# Side-chain swaps in an antibody Fv against a Fibrobacter DUF6948 protein

The starting design is an antibody Fv that sits across the strands and neighbouring loops of a DUF6948 domain-containing protein from Fibrobacter.

Target sequence: MENEKKNAVYVICRGYYCGVHAGYIKEREGNHVVLNEARRLWKWKAAKGISLSEVAKYGIDASGSRVCTKCGEIWLGDVYEVIPCTGAARKTIEEAADADVG

Starting design: VH: EVQLVESGGGLVQPKGSLKLSCAASGFTFSKYPMNWVRQAPGKGLEWVARIETYRGRYVTYYADSVKDRFTISRDDSQSMLYLQMNNLKTEDTAMYYCVRMGGRYWGQGTSVTVSS VL: DIQMTQSPASLSASVGETVTITCRASGNISIFLAWFQQKQGKSPQLLVYNAANLADGVPSRFSGSGSGTQYSLKINSLQPEDFGSYYCQHKYSNPGTFGGGTKLEIK

Predicted starting complex, target first:
């Protein structure tokens, strides 16, 4: 378990209904993804560029983004896009403050 | 402890039908997409079918070799996975495995022989 | 559908040797490739998932690598219990197809 978490790839997942999440990929098969240490990207602004691909490469602009509280494990059933993140991009997402919804 | 136990294999003639079952225990069955994988004698592994839940409905997928002849289904209340096999051919002869999403857990398999 | 080409189909090696098995995908599968070991008369067992992550209980002499379309499984210092058949499977899309297999035999 610790080995699997330590070696896991950090990804961004986009689903049609479940929205956008970032976390360490535990499993993927077809449209189903299980993430560890997941955070929902309620709103994202790329540090450079405009797309989730650029978020995965360059990270988020934290001031223009809203990143939700981390959850330990989340099961996503409608993921149609999974993008591995760079270490730099991961850091911007993991270090983002919890968004205050209001 | 996760367990998957297949049953219902046997000897059947070409064009016949057979229904395989897989009894699951040790995990929340309804949460997991499930697969059938087969292996012909002396041959490699071949994915056969997959069933998953999407927004309260089952979605099914089939290998081209079995499409329109095989039907995958499940009963989440009884933790059972099924494979209905119709119009069987000799090339369907194989060991059939029940496999949970991720591939970490496989049943022991049930043998199907299609022969005159 | 994405096809997996696995090589070699068979391989002979001695205990203590290091071997490498490869799989090539006909299209990009990112990192979503798993490796399975099957000993004679037994069900397959997961060795590696997501290209490089070892499943729990798998010895560290096994390692996976690759991305895109090219993937490898390396077994260092072969042990008697490592002989058997090996299969890759992509999990990138439906269907998740298997490679043709590699039979690893004692020399």
């Amino acid at each position: 378990m610790e080995n699997e978490k330590k070696n896991a790839v950090y990804v961004i997942c986009r689903g049609y209904y479940c929205g956008v999440h970032a976390g360490y990929i535990k499993e993927r098969e077809g449209n189903h993804v299980v993430l560890n240490e997941a955070r929902r990207l309620w709103k994202w602004k790329a540090a450079k560029g405009i797309s989730l691909s650029e978020v995965a490469k360059y990270g988020i602009d934290a001031s223009g983004s809203r990143v939700c509280t981390k959850c330990g494990e989340i099961w996503l059933g409608d993921v149609y896009e999974v993008i591995p993140c760079t270490g730099a991009a991961r850091k911007t997402i993991e270090e983002a403050a919890d968004a205050d919804v209001g | 402890e996760v367990q998957l136990v297949e049953s219902g294999g046997g000897l059947v003639q070409p064009k016949g039908s057979l229904k395989l079952s897989c009894a699951a225990s040790g995990f929340t069955f309804s949460k997991y997409p499930m697969n059938w994988v087969r292996q012909a004698p002396g041959k490699g592994l071949e994915w056969v079918a997959r069933i998953e839940t999407y927004r309260g409905r089952y979605v099914t997928y089939y290998a081209d070799s079995v499409k329109d002849r095989f039907t995958i289904s499940r009963d989440d209340s009884q933790s059972m996975l099924y494979l209905q096999m119709n119009n069987l051919k000799t090339e369907d002869t194989a060991m059939y495995y029940c496999v949970r999403m991720g591939g970490r857990y496989w049943g022991q398999g049930t043998s199907v022989t299609v022969s005159s | 559908d994405i096809q997996m080409t696995q090589s070699p189909a068979s391989l002979s090696a001695s205990v203590g040797e290091t071997v490498t098995i490869t799989c090539r995908a006909s299209g990009n599968i990112s990192i979503f490739l798993a490796w399975f070991q099957q000993k004679q008369g037994k069900s397959p067992q997961l060795l590696v998932y997501n290209a490089a992550n070892l499943a729990d209980g798998v010895p560290s002499r096994f390692s996976g690598s690759g991305s895109g379309t090219q993937y490898s499984l390396k077994i260092n210092s072969l042990q008697p219990e490592d002989f058997g058949s090996y299969y890759c499977q992509h999990k990138y899309s439906n269907p998740g197809t298997f490679g043709g297999g590699t039979k690893l035999e004692i020399k």

H: and L: mark the binder's heavy and light chains, each numbered sequentially, and residues without a prefix belong to the target. All structures and effects on binding here are computed, not measured.

Target Glu29 forms salt bridges with H:Arg50 and L:Lys91, and hydrogen bonds with H:Asn35 and the H:Gly102 backbone. H:Pro33, H:Glu52 and H:Met101 surround His32. CDR-H1 reaches Trp75, CDR-H2 meets Tyr17 and Asp78, and CDR-L1 covers Val9, Ile25, Arg28 and Val82.

## Trial 1: H:Y32R, H:E52L, H:Y54A

Q: What do H:Y32R, H:E52L and H:Y54A do to the starting design?

A: They are predicted to destabilize the complex greatly. No reliable pose emerges, so explanations rest on the old contacts. Leucine cannot reproduce H:Glu52's hydrogen bond to His32, alanine lacks the ring that meets Tyr17 and Asp78, and arginine brings charge beside Trp75.

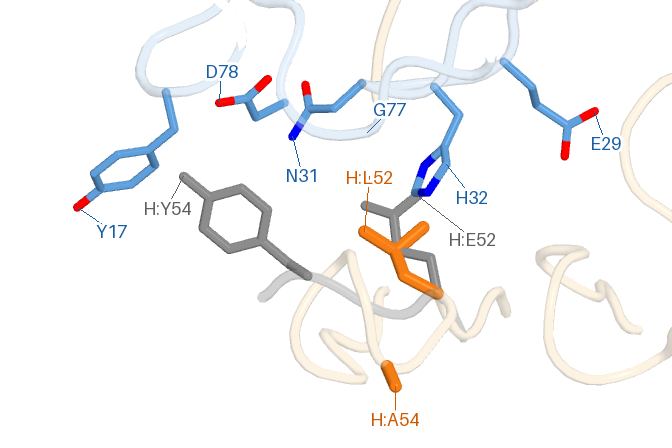
H:Y54A and H:E52L are laid onto the earlier pose near Tyr17, His32 and Asp78, with old side chains gray, new ones orange and target residues blue. These views use one predicted model apiece and draw its polar contacts as dashes; the description keeps to bonds found in a majority of the models.

## Trial 2: H:P33V, H:M101Q, L:S30E, L:N53T

Q: How does the start respond to H:P33V, H:M101Q, L:S30E and L:N53T?

A: The calculation strongly disfavors them, and the variant cannot be placed with confidence. Replacing rigid H:Pro33 and nonpolar H:Met101 may disturb the enclosure around His32. The light-chain swaps alter a contact with Asn7 and a faint one with Pro84.

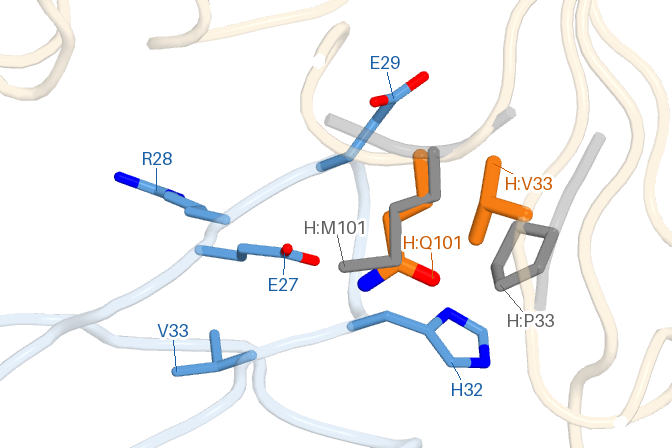
H:M101Q and H:P33V appear with target Glu29 and His32.

## Trial 3: H:K31R, H:Y32H, H:N35L

Q: What follows from H:K31R, H:Y32H and H:N35L in CDR-H1?

A: A large destabilization is predicted, and the pose is uncertain. H:Lys31 and H:Tyr32 both lie against Trp75 in the start. Leucine cannot donate H:Asn35's hydrogen bond to Glu29, a plausible cost, though these swaps are not separated.

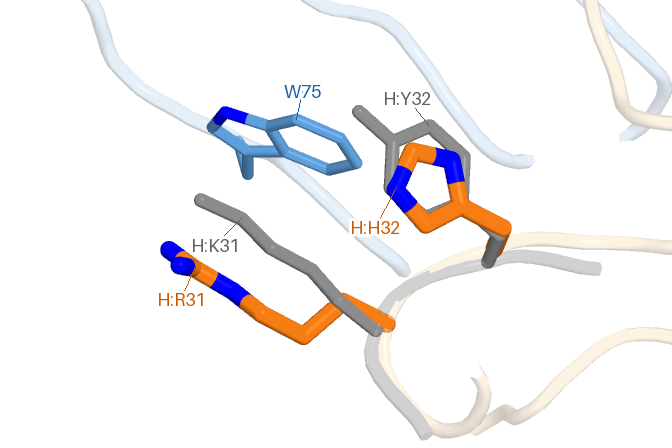
H:Y32H and H:K31R are shown with target Trp75.

## Trial 4: H:P33I, H:R50E, H:G103K

Q: How do H:P33I, H:R50E and H:G103K compare with the start?

A: They are heavily disfavored by the calculation, with no dependable pose. H:R50E turns Glu29's salt-bridge partner into a like charge, suggesting repulsion. The other swaps remove the proline against His32 and add bulk where H:Gly103 grazes Glu29.

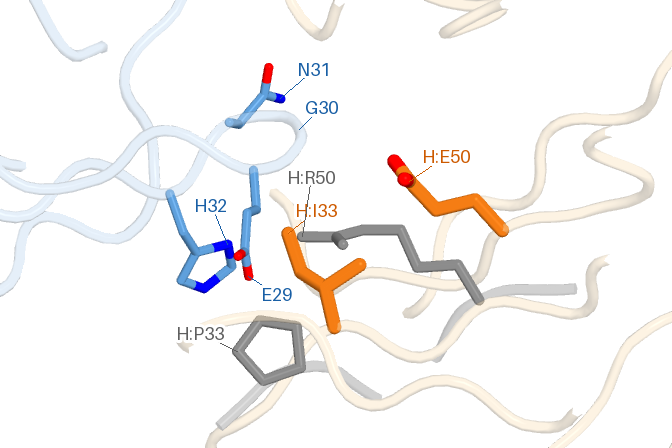
H:P33I and H:R50E appear with target Glu29 and His32.

## Trial 5: H:N35L, H:T53M, H:G102L, L:Y49F

Q: What is the effect of H:N35L, H:T53M, H:G102L and L:Y49F?

A: The set is predicted to destabilize the complex severely, leaving its arrangement unresolved. Besides removing H:Asn35's bond to Glu29, it enlarges H:Gly102 and H:Thr53, which may displace their backbone bonds to Glu29 and His32. Framework residue L:Tyr49, next to Glu4, loses its hydroxyl.

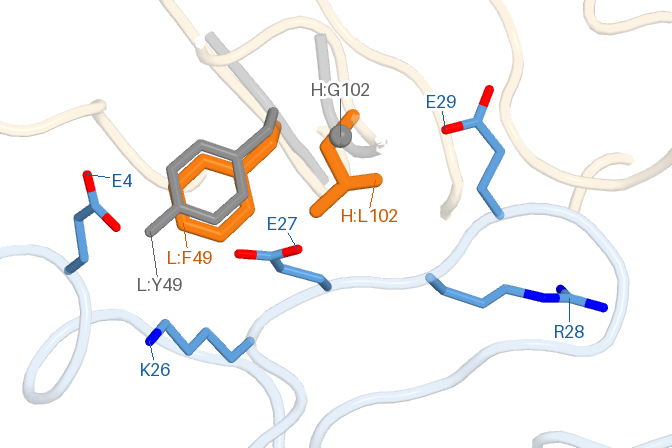
H:G102L and L:Y49F are shown with target Glu4 and Glu29.

## Trial 6: H:N35T, H:E52Q, L:F32H, L:D56Y

Q: How does the start fare with H:N35T, H:E52Q, L:F32H and L:D56Y?

A: The calculation strongly disfavors this variant and finds no trustworthy pose. Threonine may not reach Glu29, and histidine is more polar than the L:Phe32 ring covering Ile25, Arg28 and Val82. H:E52Q alters a partner of His32, while L:D56Y removes a like charge near Glu4.

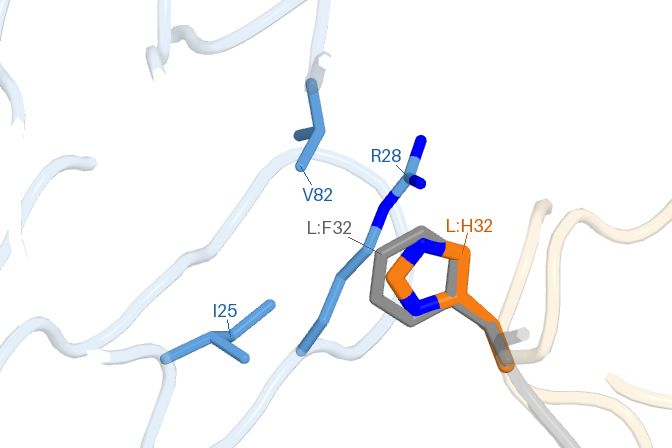
L:F32H appears with target Ile25, Arg28 and Val82.

## Trial 7: H:R55I, L:N53H, L:L54V

Q: What happens with H:R55I in CDR-H2, plus L:N53H and L:L54V in CDR-L2?

A: They are predicted to destabilize the complex. Isoleucine cannot make H:Arg55's hydrogen bond to Tyr17, and the light-chain swaps lie near Asn7 and Glu4. Without a reliable pose, the cause stays open, and the start remains the best design so far.

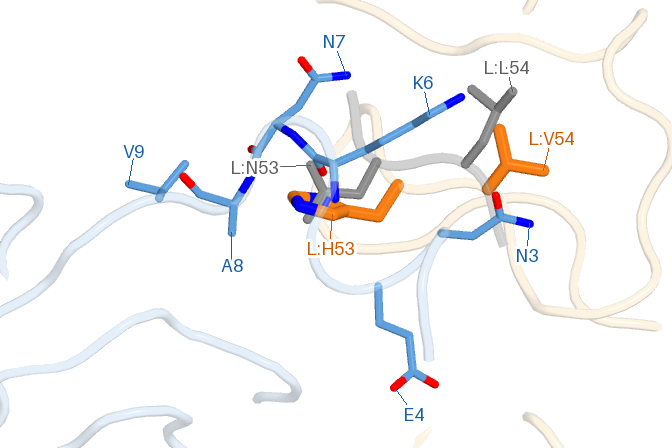
L:N53H and L:L54V are shown with target Glu4 and Asn7.

## Trial 8: H:Y32M, H:Y54F, H:R55K, L:I31F

Q: What do H:Y32M, H:Y54F, H:R55K and L:I31F do together?

A: They are predicted to stabilize the complex, and all four carry forward. L:Phe31 keeps the Val9 contact and extends to Ile25 and Pro84, a nonpolar patch that plausibly suits a broad ring. H:Met32 retains Trp75, and H:Phe54 trades Tyr17 for Asn31 while staying against Asp78. H:Lys55 gives up the hydrogen bond to Tyr17 but lies along Tyr16 and Tyr17, bonding to Asp78 through a backbone contact.

The gain comes despite losses, including L:Lys91's salt bridge with Glu29, and cannot be credited to one swap.

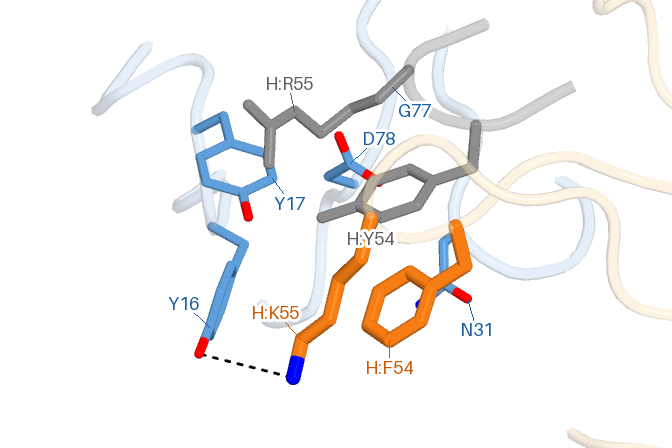
H:Y54F and H:R55K appear with target Tyr16, Tyr17, Asn31 and Asp78.

## Trial 9: H:K55Y, H:G102T, L:L54M, L:K91R

Q: How do H:K55Y, H:G102T, L:L54M and L:K91R affect the trial 8 design?

A: The calculation disfavors them by a wide margin, and no pose is convincing. Threonine may crowd the spot where H:Gly102 bonds to Glu29. The other swaps alter residues meeting Tyr16 and Tyr17 (H:Lys55), Asn3 (L:Leu54) and Arg28 (L:Lys91).

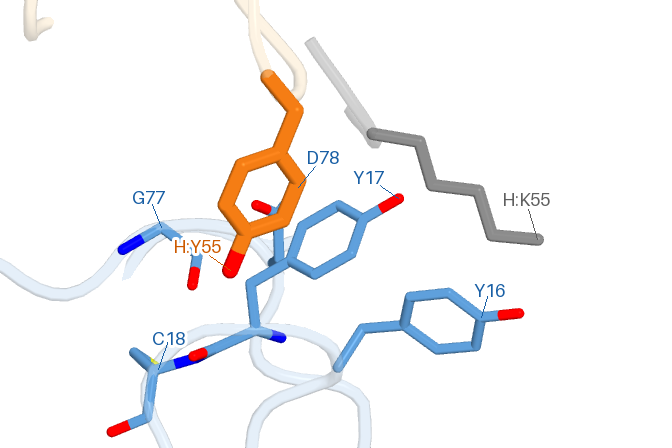
H:K55Y is laid onto the earlier pose near target Tyr16, Tyr17 and Asp78.

## Trial 10: H:T53N, H:K55R, H:M101R, H:G103S

Q: What comes of H:T53N, H:K55R, H:M101R and H:G103S?

A: A major destabilization is predicted, with the binder's placement unclear. H:Met101 lies against Glu27, Arg28, Glu29 and His32, where arginine may fit poorly despite the nearby acids. H:Thr53's bond to His32 is also at risk. H:K55R restores the starting residue, and H:Gly103 has no steady contact to lose.

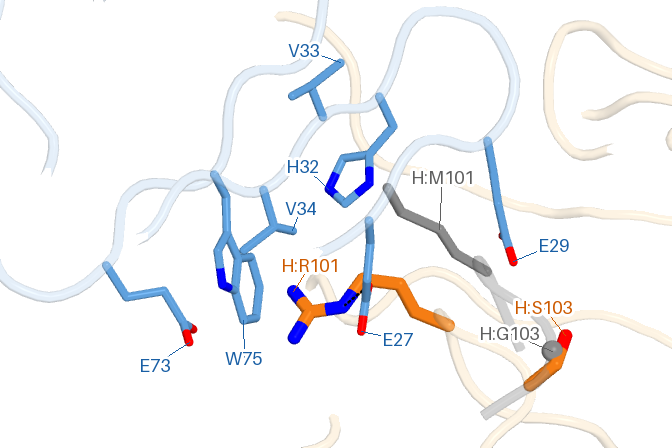
H:M101R and H:G103S are shown with target Glu27, Glu29 and His32.

## Trial 11: H:K55A, H:R104L, L:N50D, L:N53T

Q: How do H:K55A, H:R104L, L:N50D and L:N53T compare with the best design so far?

A: They are strongly disfavored by the calculation, which settles on no pose. Leucine cannot keep H:Arg104's salt bridge, by now with Glu27, and alanine offers Tyr16 and Tyr17 little surface. The two asparagine swaps may also disturb bonds to the backbones of Lys26 and Glu4.

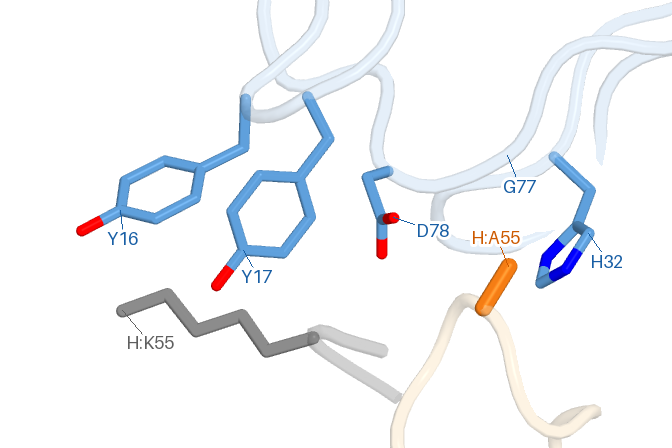
H:K55A is laid onto the earlier pose near target Tyr16, Tyr17 and Asp78.

## Trial 12: H:R50H, H:K55Y, L:F32W, L:Y92E

Q: What is the result of H:R50H, H:K55Y, L:F32W and L:Y92E?

A: The complex is predicted to be destabilized. H:His50 hydrogen-bonds to Glu29 but loses the salt bridge, although L:Lys91 regains its own. H:Tyr55 keeps Tyr17 while losing Tyr16 and Asp78. L:Trp32 reaches Ile25 as L:Phe31 loses it, and L:Glu92 preserves the backbone bond to Arg28. The heavy-chain losses may outweigh the gains.

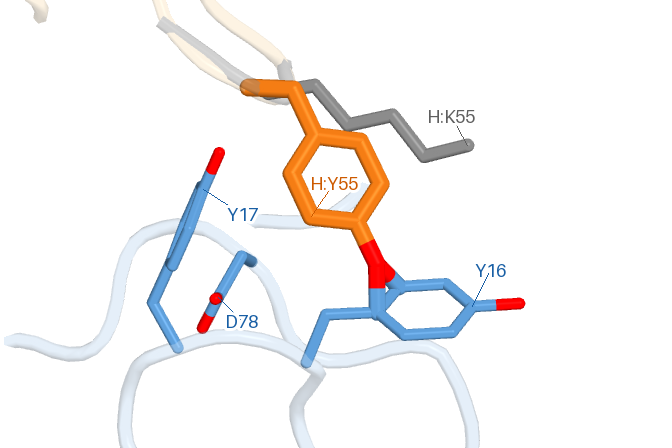
H:K55Y appears with target Tyr16, Tyr17 and Asp78.

## Trial 13: H:E52N, L:S30Q, L:P95L

Q: How does the trial 8 design respond to H:E52N, L:S30Q and L:P95L?

A: The calculation favors them, making this variant the best design so far. Where L:Ser30 only brushes Pro84, the longer glutamine hydrogen-bonds to Arg28 and the Val82 backbone, a plausible source of the gain. H:Asn52 rests against His32, giving up glutamate's bonds to His32 and Asn31. L:Leu95 makes no steady contact.

Elsewhere, H:Arg50 adds a bond to the Glu29 backbone and H:Phe54 gains Tyr17 and Gly77, while H:Lys55 loses Tyr16.

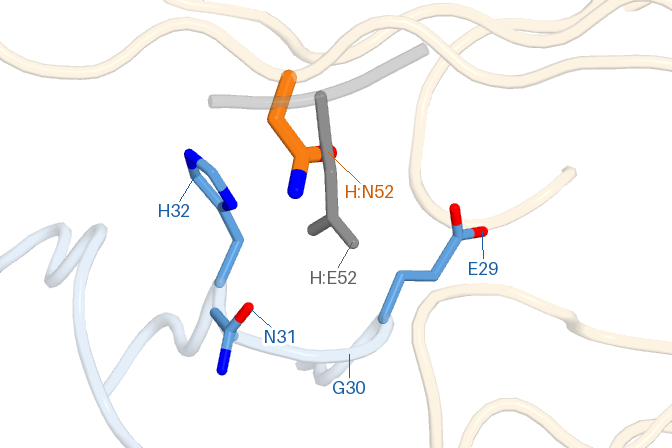
H:E52N is shown with target Asn31 and His32.

## Trial 14: H:R100Y, L:Q30L, L:F32T, L:D56Y

Q: What do H:R100Y, L:Q30L, L:F32T and L:D56Y do to the trial 13 design?

A: They are predicted to destabilize the complex. L:Leu30 loses both of glutamine's hydrogen bonds, and small L:Thr32 keeps Arg28 but not Ile25 or Val82. Neither new tyrosine makes a steady contact. H:Arg50's salt bridge and two contacts with His32 also disappear, apparently outweighing new bonds to the Ile25 and Lys26 backbones.

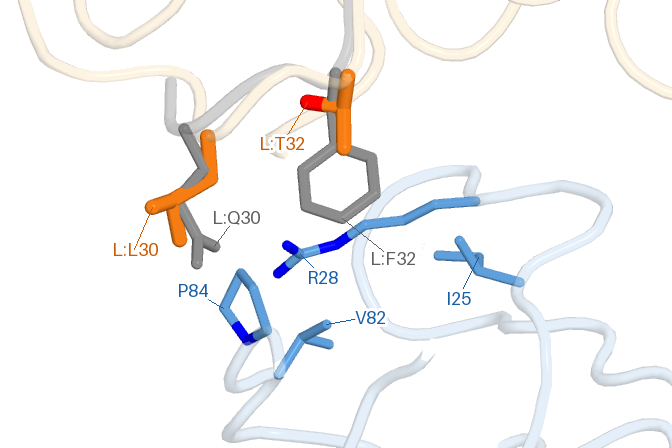
L:F32T and L:Q30L appear with target Ile25, Arg28 and Val82.

## Trial 15: H:M32F, H:M101H, L:F31L, L:N50T

Q: How do H:M32F, H:M101H, L:F31L and L:N50T fare?

A: The calculation heavily disfavors them, and the pose is in doubt. Rings replace flexible methionines beside Trp75 and His32, perhaps fitting less well. Leucine may cover Val9 and Ile25 less fully, and threonine may miss L:Asn50's bond to the Lys26 backbone.

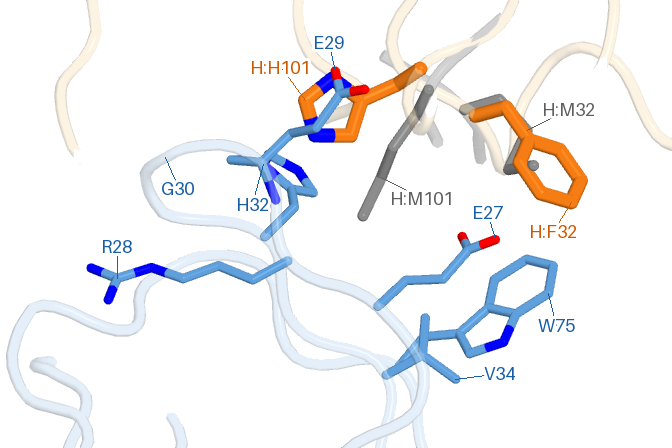
H:M101H and H:M32F are laid onto the earlier pose near target Glu29, His32 and Trp75.

## Trial 16: H:P33L, L:D56T, L:K91I

Q: What follows from H:P33L, L:D56T and L:K91I?

A: They are predicted to destabilize the complex greatly, with no credible pose. Isoleucine cannot form the salt bridge that L:Lys91 again makes with Glu29 in the trial 13 design, and leucine may disturb H:Pro33's fit against His32. L:Asp56 has no steady contact here.

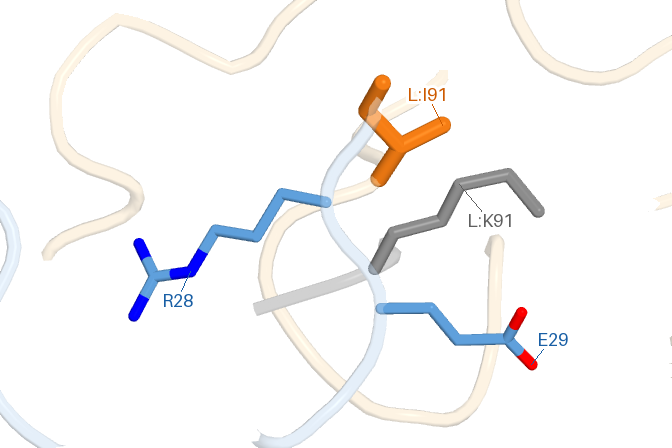
L:K91I is shown with target Arg28 and Glu29.

## The final design

The trial 13 design is the best overall, carrying H:Y32M, H:E52N, H:Y54F, H:R55K, L:S30Q, L:I31F and L:P95L. The calculation strongly favors it over the start, though its predicted interface is only moderately confident.

Final design: VH: EVQLVESGGGLVQPKGSLKLSCAASGFTFSKMPMNWVRQAPGKGLEWVARINTFKGRYVTYYADSVKDRFTISRDDSQSMLYLQMNNLKTEDTAMYYCVRMGGRYWGQGTSVTVSS VL: DIQMTQSPASLSASVGETVTITCRASGNIQFFLAWFQQKQGKSPQLLVYNAANLADGVPSRFSGSGSGTQYSLKINSLQPEDFGSYYCQHKYSNLGTFGGGTKLEIK

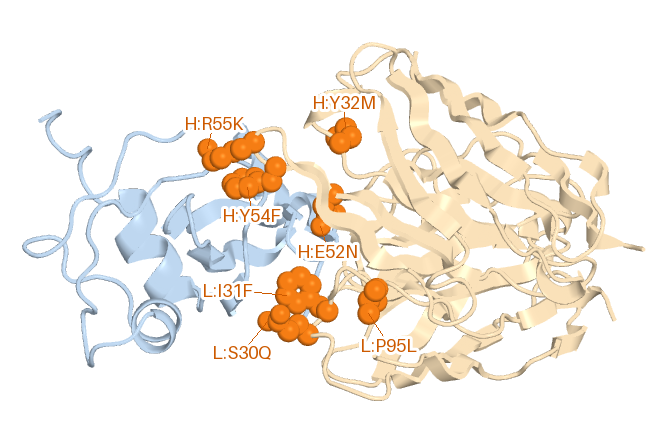
The final complex shows the target in pale blue, the binder in pale orange and side chains that differ from the start as orange spheres.

## What this target wants from a binder

Because every trial combines swaps, preferences at single positions remain inferences. The predictions favor surrounding Glu29 with positive charges and hydrogen-bond donors: H:Arg50, L:Lys91, H:Asn35 and the backbone of compact H:Gly102. Beside His32, they favor rigid H:Pro33 and flexible, nonpolar H:Met101. Every variant replacing any of these six residues is disfavored.

Around this centre, the predictions favor aromatic L:Phe31 and L:Phe32 over Val9, Ile25 and Val82, with polar L:Gln30 reaching Arg28. The favored design also sets H:Phe54 and H:Lys55 against Tyr17, H:Met32 against Trp75 and positive H:Arg104 opposite Glu27.

The calculations argue against giving Glu29 acidic or nonpolar residues in place of its polar partners, adding bulk at H:Gly102, or shrinking the aromatic side chains in CDR-L1.